Researcher: The target is a putative addiction module antidote protein from Cupriavidus: MKDLEYRTFDPARYLDTDEARAAFLADALMDADHPELFAEALAAVARSRGNIAETAQAAGLSTSGLYKILGADSDPKLSTLRALLDVLGVELTIRPKLAH

The starting nanobody, numbered sequentially along its chain, is: DVQLVESGGGLVQAGGSLRLSCAASGFTFSTAIMYWGRQAPGKGREWVSGIIISIGATAYASSVKGRFTISRDNAKNTLYLQMNNLKPEDTALYYCAKAKTLKGVPPSEDSDFYWGQGTQVTVSS

This is the structural model for those sequences.
Amino acid sequence: MKDLEYRTFDPARYLDTDEARAAFLADALMDADHPELFAEALAAVARSRGNIAETAQAAGLSTSGLYKILGADSDPKLSTLRALLDVLGVELTIRPKLAH
Amino acid sequence: DVQLVESGGGLVQAGGSLRLSCAASGFTFSTAIMYWGRQAPGKGREWVSGIIISIGATAYASSVKGRFTISRDNAKNTLYLQMNNLKPEDTALYYCAKAKTLKGVPPSEDSDFYWGQGTQVTVSS
Repeated sequence: MKDLEYRTFDPARYLDTDEARAAFLADALMDADHPELFAEALAAVARSRGNIAETAQAAGLSTSGLYKILGADSDPKLSTLRALLDVLGVELTIRPKLAH
Repeated sequence: DVQLVESGGGLVQAGGSLRLSCAASGFTFSTAIMYWGRQAPGKGREWVSGIIISIGATAYASSVKGRFTISRDNAKNTLYLQMNNLKPEDTALYYCAKAKTLKGVPPSEDSDFYWGQGTQVTVSS
């Protein structure tokens, strides 16, 4: 089998602490040129914590609603995003822009 | 514009070591999933190693595991490949690659990557 080591190289397999999940999401959020990466990072974090359907229900979403948020063209309301992040064990913070 | 520039290749005797560098720009380095690949003359391209930059998780092809180490320096936006105990069969053009997505990647799907132009490694017996 070709490249067996790579067929399971899924970020979700390595996101096993809250610190790793928060770092992964924060880095993906900072990429303003590729907003689809944040949606993909959310999907990986959701897979790492458990069943997608359970995540959706805990966040007050249908399963299809969660999949739409995790899609590449998603632009969810801030309130929806905060609810989802809370279920995933992370929170948004604001800090000053680095200027120098 | 994603740019990947490899360096550090050269001629080395079997058993020797080299460290390759890949200078990256045009994207947020810390979000990336990045790889080293290689192509020997007359052979197909093969994956050597990969890393999820943000969390440091790594993977290796069985032929290089234990001899090669992938790493990165986020402050320098640079990916590295430390190659130890080099063998003549390691002779190849080595290039770095950046995955376009954060999904798990089967290595055989080239269209989902940005590629550098490569650095030559030649291992003499």

Modeller: Every structure and outcome here comes from a computer prediction, with nothing measured in a lab.

Researcher: What happens with Ala57→Trp and Ala59→Met in the binder's CDR2?

Modeller: Ala57 rests on target Tyr14, and Ala59 on target Phe9. Computed binding goes down sharply from the starting design. No reliable complex emerges, perhaps because there is too little room for the added bulk.

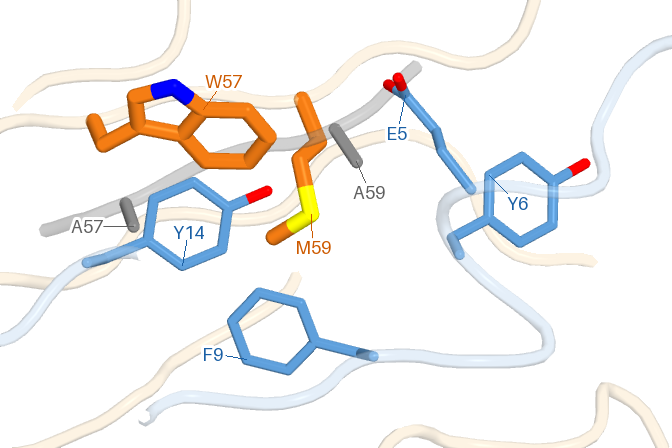
Ala57→Trp and Ala59→Met near target Phe9 and Tyr14, with old side chains gray, new ones orange and target residues blue. Each close-up shows one of several predicted models, with close polar atoms joined by dashes; the text goes by what most predictions agree on, which may be fewer bonds.

Researcher: And Ser30→Gly with Leu102→Pro?

Modeller: Ser30 in CDR1 grazes target Asp27. Leu102 in CDR3 lies against target Phe24 and Leu37, and its backbone hydrogen-bonds to target Glu40. The pair is predicted to be deleterious, and the binder's placement becomes uncertain. Proline lacks a backbone NH, so it may break that bond.

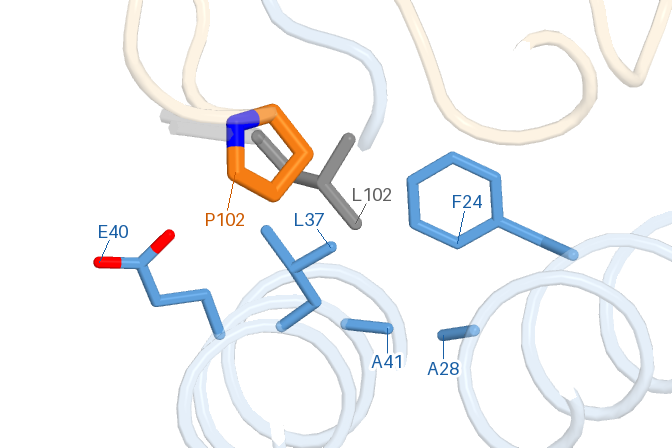
Leu102→Pro beside target Phe24, Leu37 and Glu40.

Researcher: What about Tyr35→Arg, Ile52→Tyr, Ser54→Ile and Ile55→Leu?

Modeller: Tyr35 in CDR1 touches target Tyr6 and Phe9. In CDR2, Ile52 meets target Phe9, Pro11, Tyr14 and Phe24, Ser54 meets target Asp27, and Ile55 meets target Tyr14, Leu15 and Ala20. The predicted loss is large. There is no dependable structure, but a charge or a bigger ring could disturb this mostly nonpolar patch.

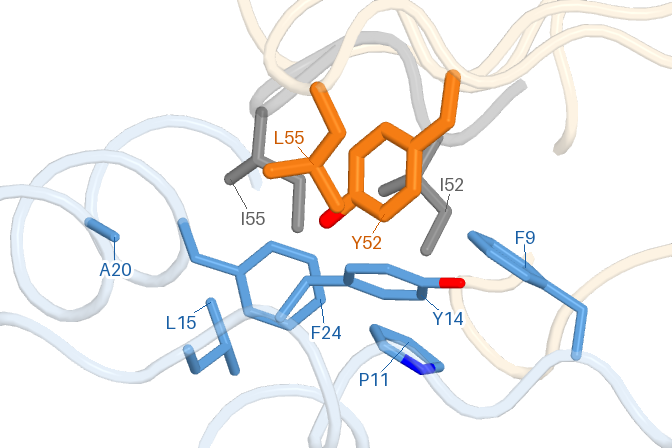
Ile52→Tyr and Ile55→Leu among target Phe9, Tyr14, Ala20 and Phe24.

Researcher: How do Gly50→Phe and Gly104→Pro fare?

Modeller: Gly50 in CDR2 only brushes target Tyr6 and Phe9, and Gly104 in CDR3 skims target Phe9, Asp10 and Pro11. Computed binding goes up, making this the running best. The binder shifts, setting Phe50 against target Phe9 and Tyr14, and Pro104 against target Asp10 and Arg47. Binder Val105 gains a backbone hydrogen bond to target Phe9. The aromatic ring probably fills a gap while proline steadies the loop, though their contributions cannot be separated.

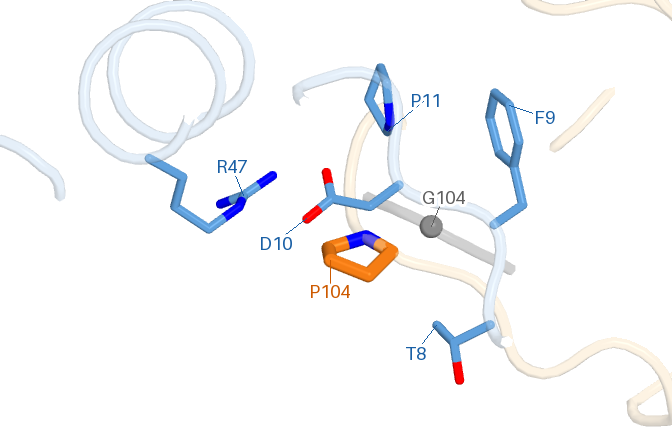
Gly104→Pro near target Phe9, Asp10 and Arg47.

Researcher: With those kept, what do Thr31→Asn and Val105→Leu do?

Modeller: Thr31 in CDR1 touches target Asp27, and Val105 makes that bond to target Phe9. The mutant scores far below the running best and has no convincing placement. Both swaps remove beta-branched side chains, which might alter the loops' shapes.

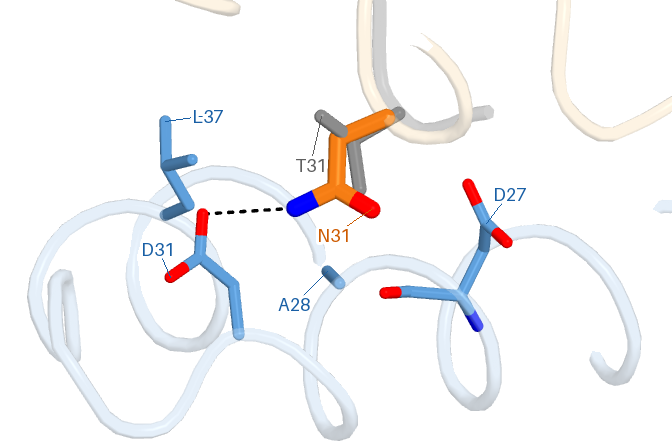
Thr31→Asn beside target Asp27, Asp31 and Leu37.

Researcher: Suppose the swaps are Ser30→Glu, Ile33→Leu, Ile52→Met and Ile55→Trp.

Modeller: Ser30 grazes target Asp27, while the three isoleucines together cover target Phe9, Pro11, Tyr14, Ala20 and Phe24. The predicted effect is strongly negative, with the complex left unresolved. The swaps on that patch stay hydrophobic, suggesting that shape matters, although glutamate could also repel target Asp27.

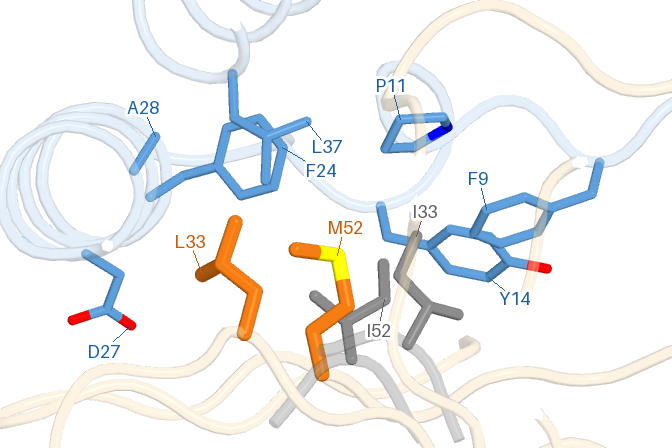
Ile33→Leu and Ile52→Met near target Phe9, Pro11, Tyr14 and Phe24.

Researcher: And Thr31→Ile with Leu102→Pro?

Modeller: Thr31 contacts target Asp27. Leu102 sits among target Phe24, Leu37 and Ala41, with its backbone bonded to target Glu40. Computed binding goes down steeply. The new contacts are uncertain, but proline again may cost both packing and a hydrogen bond.

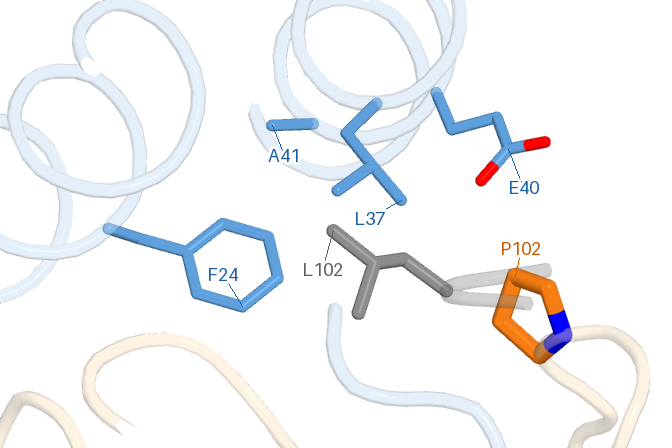
Leu102→Pro, overlaid on the earlier design's pose, near target Phe24, Leu37, Glu40 and Ala41.

Researcher: What comes of Thr28→Arg and Thr101→Ser?

Modeller: Thr28 in CDR1 hydrogen-bonds to target Asp31, and Thr101 in CDR3 hardly reaches target Glu40. This is a predicted gain, and both swaps enter the running best. Arg28 forms a salt bridge with target Asp27 and lies along target Met30 and Asp31, while Ser101 stays peripheral. Binder Ser30 also gains a hydrogen bond to target Asp27, and framework Lys65 a salt bridge to target Asp3. Better pairing with these acids may explain the result.

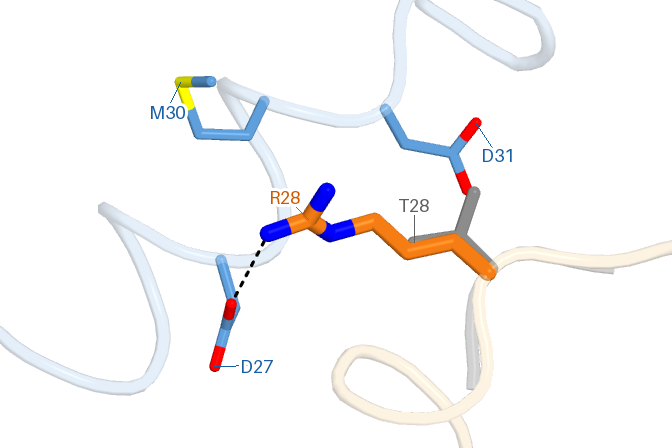
Thr28→Arg beside target Asp27, Met30 and Asp31.

Researcher: How about Arg28→Lys, Ile55→Trp, Lys103→Arg and Pro107→Glu?

Modeller: Arg28 holds that salt bridge, and Ile55 now touches target Ala20 and Phe24. In CDR3, Lys103 meets target Glu40, and Pro107 meets target Arg7 and Phe9. Together the swaps bring a large predicted loss. Arg103 keeps its contact and Glu107 adds hydrogen bonds to the target's backbone. However, Lys28 loses the bridge, Trp55 leaves target Phe24 and Glu107 leaves target Phe9, which probably outweighs those additions.

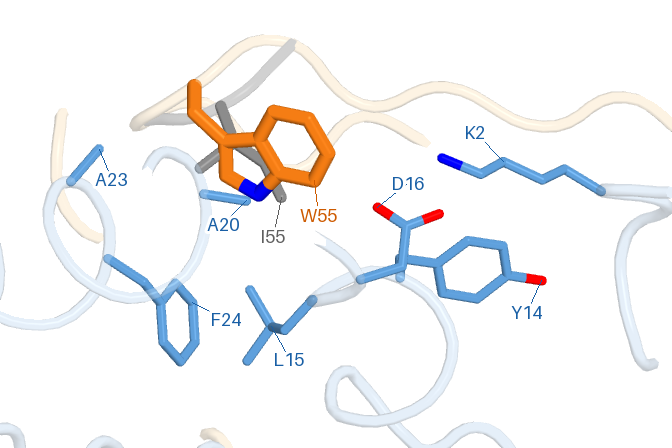
Ile55→Trp near target Tyr14, Ala20 and Phe24.

Researcher: What do Pro104→Gly and Val105→Arg change?

Modeller: Pro104 leans on target Asp10 and Arg47, while Val105 touches target Phe9 and bonds to its backbone. The pair is predicted to be roughly neutral, so the running best stands. The binder shifts and Arg105 makes little contact, but the Gly104 backbone bonds to target Arg47 and binder Tyr35 to the backbone of target Phe9. These bonds may offset what is lost.

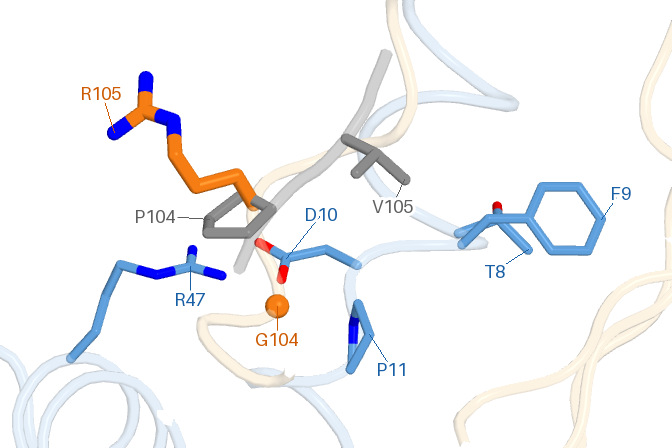
Pro104→Gly and Val105→Arg near target Phe9, Asp10 and Arg47.

Researcher: And if Pro104→Gly comes with Arg28→Thr?

Modeller: That removes the proline on target Asp10 and Arg47, and the arginine paired with target Asp27. The mutant scores below the running best. Both replacements make only glancing contact, and binder Ser30 loses its bond to target Asp27, so loosening two loops at once is a plausible cause.

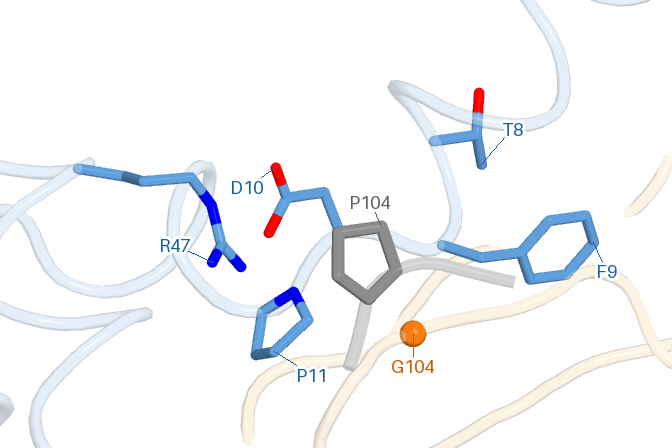
Pro104→Gly beside target Phe9, Asp10, Pro11 and Arg47.

Researcher: What is predicted for Arg28→Phe with Ile52→Thr?

Modeller: Arg28 pairs with target Asp27, and Ile52 nestles among target Pro11, Tyr14 and Phe24. Computed binding goes far down, with no trustworthy arrangement of the chains. Phenylalanine cannot form the salt bridge, and small, polar threonine probably covers the hydrophobic patch poorly.

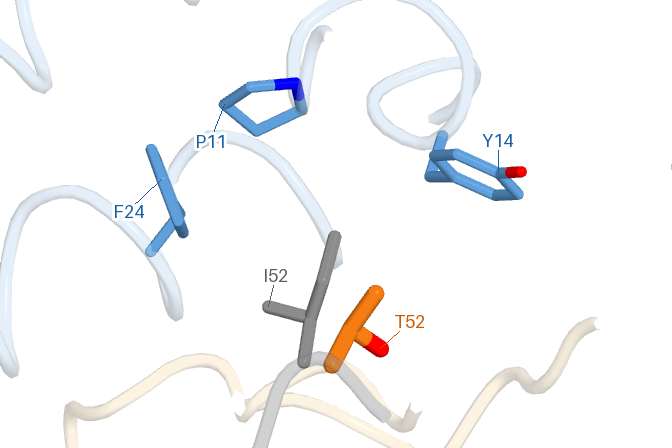
Ile52→Thr, overlaid on the earlier design's pose, near target Pro11, Tyr14 and Phe24.

Researcher: And Arg28→Phe alongside Thr58→Tyr, Leu102→Tyr and Lys103→Asn?

Modeller: Arg28 has its bridge, and Thr58 in CDR2 brushes target Met1 and Tyr14. Leu102 covers target Phe24, Leu37 and Ala41, and Lys103 touches target Glu40. The predicted effect is negative. Tyr58 reaches target Met1, Asn103 keeps its contact, and Tyr102 retains leucine's partners while adding a backbone bond to target Arg47. The cost may instead lie at target Asp27, which loses its links to binder positions 28 and 30.

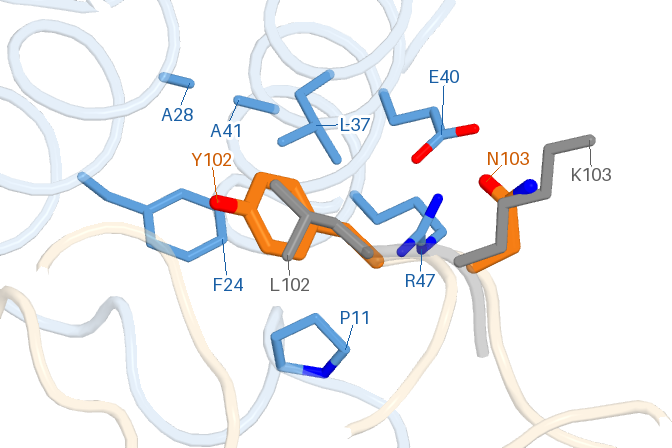
Leu102→Tyr and Lys103→Asn near target Phe24, Leu37, Glu40 and Arg47.

Researcher: How does Arg28→Met with Phe50→Tyr compare?

Modeller: Arg28 bridges to target Asp27, and Phe50 contacts target Leu4, Phe9 and Tyr14. Computed binding goes down. Met28 stays against target Met30 and Asp31 without the bridge, while Tyr50 hydrogen-bonds to target Tyr14 but leaves target Leu4. The new bond apparently does not repay the losses.

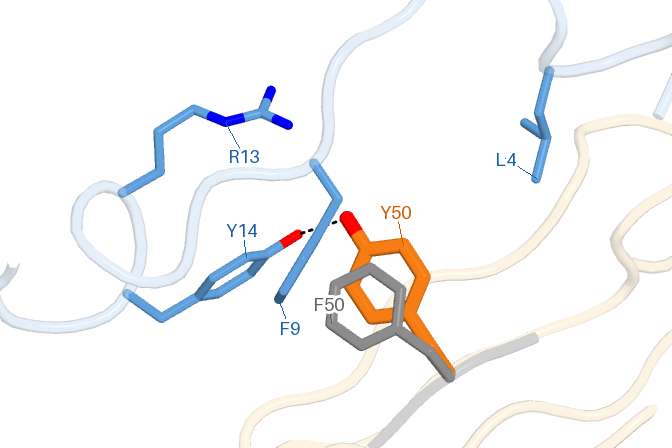
Phe50→Tyr among target Leu4, Phe9 and Tyr14.

Researcher: Consider Thr31→Ile, Phe50→Gly, Pro104→Gly and Val105→Arg.

Modeller: Thr31 now hydrogen-bonds to the backbone of target Asp27. The other three cover target Leu4, Phe9, Asp10, Tyr14 and Arg47. The set is predicted to be strongly deleterious. Ile31 touches target Phe24, Asp27 and Ala28 without that bond, the glycines scarcely reach the target, and Arg105 finds no stable partner. Much of the hold around target Phe9 seems to be gone.

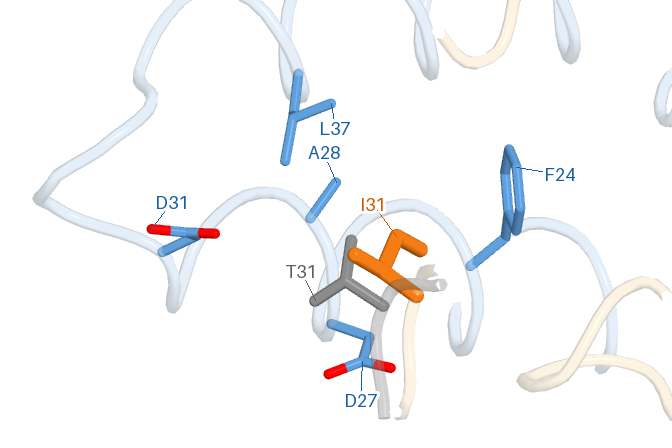
Thr31→Ile near target Phe24, Asp27 and Ala28.

Researcher: What about Thr31→Ile with Ser101→Pro?

Modeller: Thr31 bonds to target Asp27, while Ser101 lightly touches target Leu37 and Glu40. A large predicted loss follows, with no clear docking position. Isoleucine lacks threonine's hydroxyl and proline could distort CDR3, so either might be responsible.

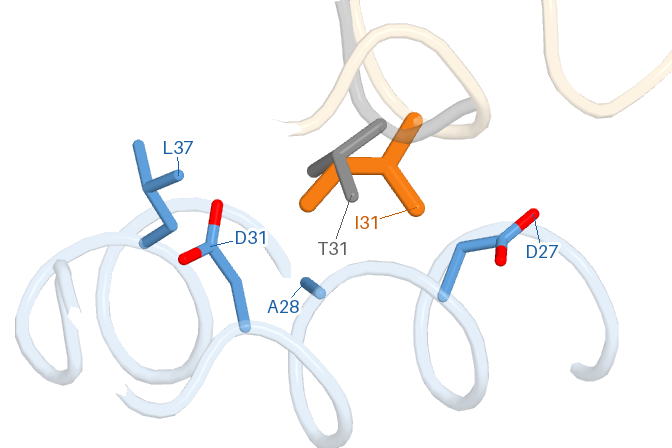
Thr31→Ile, overlaid on the earlier design's pose, beside target Asp27, Ala28 and Leu37.

Researcher: And Arg28→Thr, Ser54→Val, Lys103→Arg and Pro107→Leu?

Modeller: Arg28 and Ser54 both contact target Asp27, Lys103 meets target Glu40, and Pro107 rests on target Arg7 and Phe9. The mutant scores above the running best and replaces it. Thr28 hydrogen-bonds to target Asp31, and Val54 extends its packing to target Ala23 and Phe24. Arg103 adds a bond to the backbone of target Leu70, while Leu107 keeps proline's contacts and pairs backbones with target Arg7. These additions plausibly outweigh the lost salt bridge, though no single swap can take the credit.

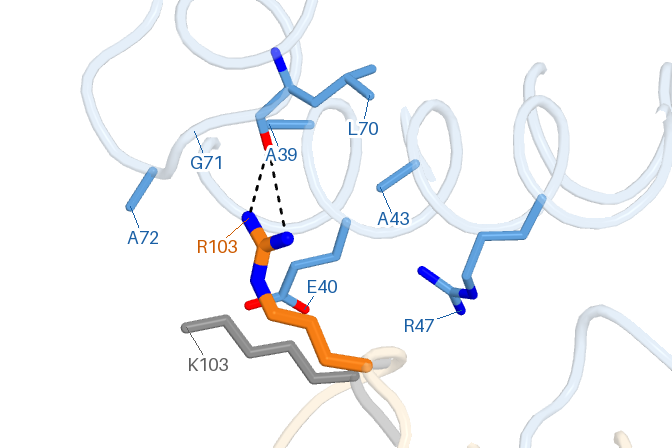
Lys103→Arg near target Glu40, Arg47 and Leu70.

Researcher: From there, what do Tyr35→Met, Leu102→Asn, Arg103→Ala and Pro104→Met do?

Modeller: Tyr35 touches target Phe9, and Leu102 covers target Phe24, Leu37, Glu40 and Ala41. Arg103 reaches target Glu40 and Leu70, and Pro104 meets target Asp10 and Arg47. Computed binding goes down heavily. Asn102 keeps only the backbone bond to target Glu40, Met104 touches only target Asp10, and Met35 and Ala103 make little contact. Lost side-chain packing is the likely cause.

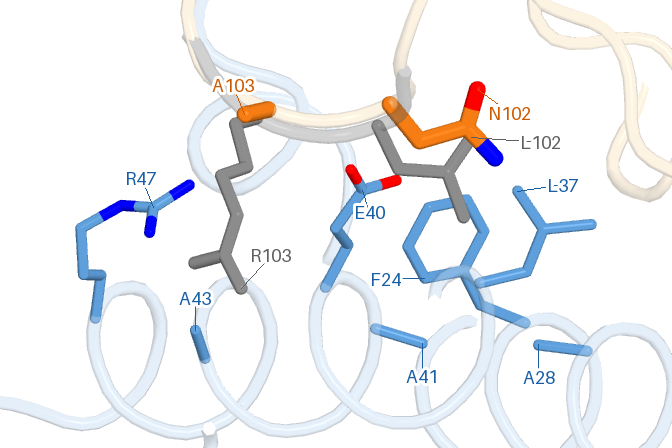
Leu102→Asn and Arg103→Ala near target Phe24, Leu37, Glu40 and Ala41.

Researcher: How do Thr31→Asn, Phe50→Gly, Pro104→Gly and Val105→Pro fare?

Modeller: Thr31 contacts target Asp27 and Leu37, and Phe50 covers target Phe9 and Tyr14. Pro104 meets target Asp10 and Arg47, and Val105 pairs backbones with target Phe9. The predicted effect is negative, so the running best stays. Asn31 adds hydrogen bonds to target Asp27 and Pro105 touches target Asp10. But the glycines offer little packing, and the backbone bonds to target Arg7 and Phe9 vanish, which probably matters more.

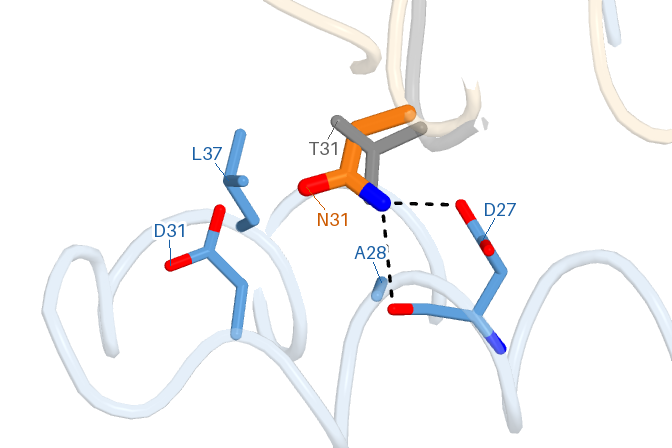
Thr31→Asn near target Asp27, Ala28 and Leu37.

Researcher: Which design is best overall?

Modeller: It carries Gly50→Phe, Ser54→Val, Thr101→Ser, Lys103→Arg, Gly104→Pro and Pro107→Leu, with position 28 back at threonine. It scores far above the start, and its interface is predicted with confidence: DVQLVESGGGLVQAGGSLRLSCAASGFTFSTAIMYWGRQAPGKGREWVSFIIIVIGATAYASSVKGRFTISRDNAKNTLYLQMNNLKPEDTALYYCAKAKSLRPVPLSEDSDFYWGQGTQVTVSS

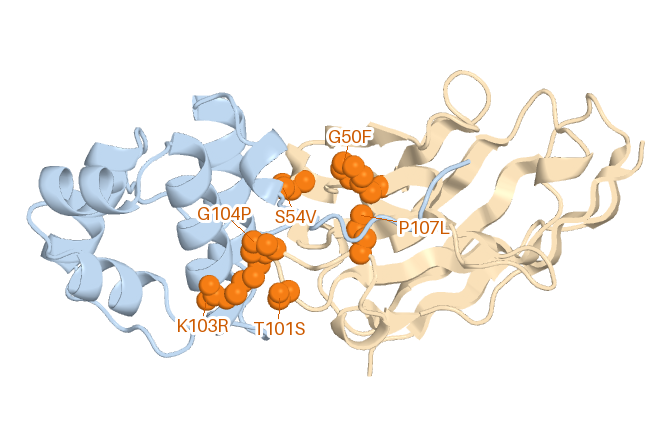
The final complex, with the target pale blue, the binder pale orange and side chains that differ from the start as orange spheres.

Researcher: So what does this target want from a binder?

Modeller: The swaps come in groups, so preferences at single positions are inferences. The predictions favor close hydrophobic cover of target Phe9, Pro11, Tyr14 and Phe24, using aromatics at binder positions 35 and 50 and branched aliphatics at 33, 52, 54 and 55. In CDR3, they favor Leu102 against target Phe24 and Leu37, a long hydrogen-bond donor at 103, and residues at 105 and 107 whose backbones can pair with target Phe9 and Arg7. Proline suits 104, although glycine does about as well alongside Arg105. Near target Asp27 and Asp31, they favor hydrogen-bonding side chains: threonine or arginine at binder position 28, serine at 30 and threonine at 31.

They disfavor combinations that put proline or asparagine at binder position 102, isoleucine or asparagine at 31, tryptophan at 55 or extra bulk at 57 and 59, as well as those that replace Ile52 or strip the ring from position 50.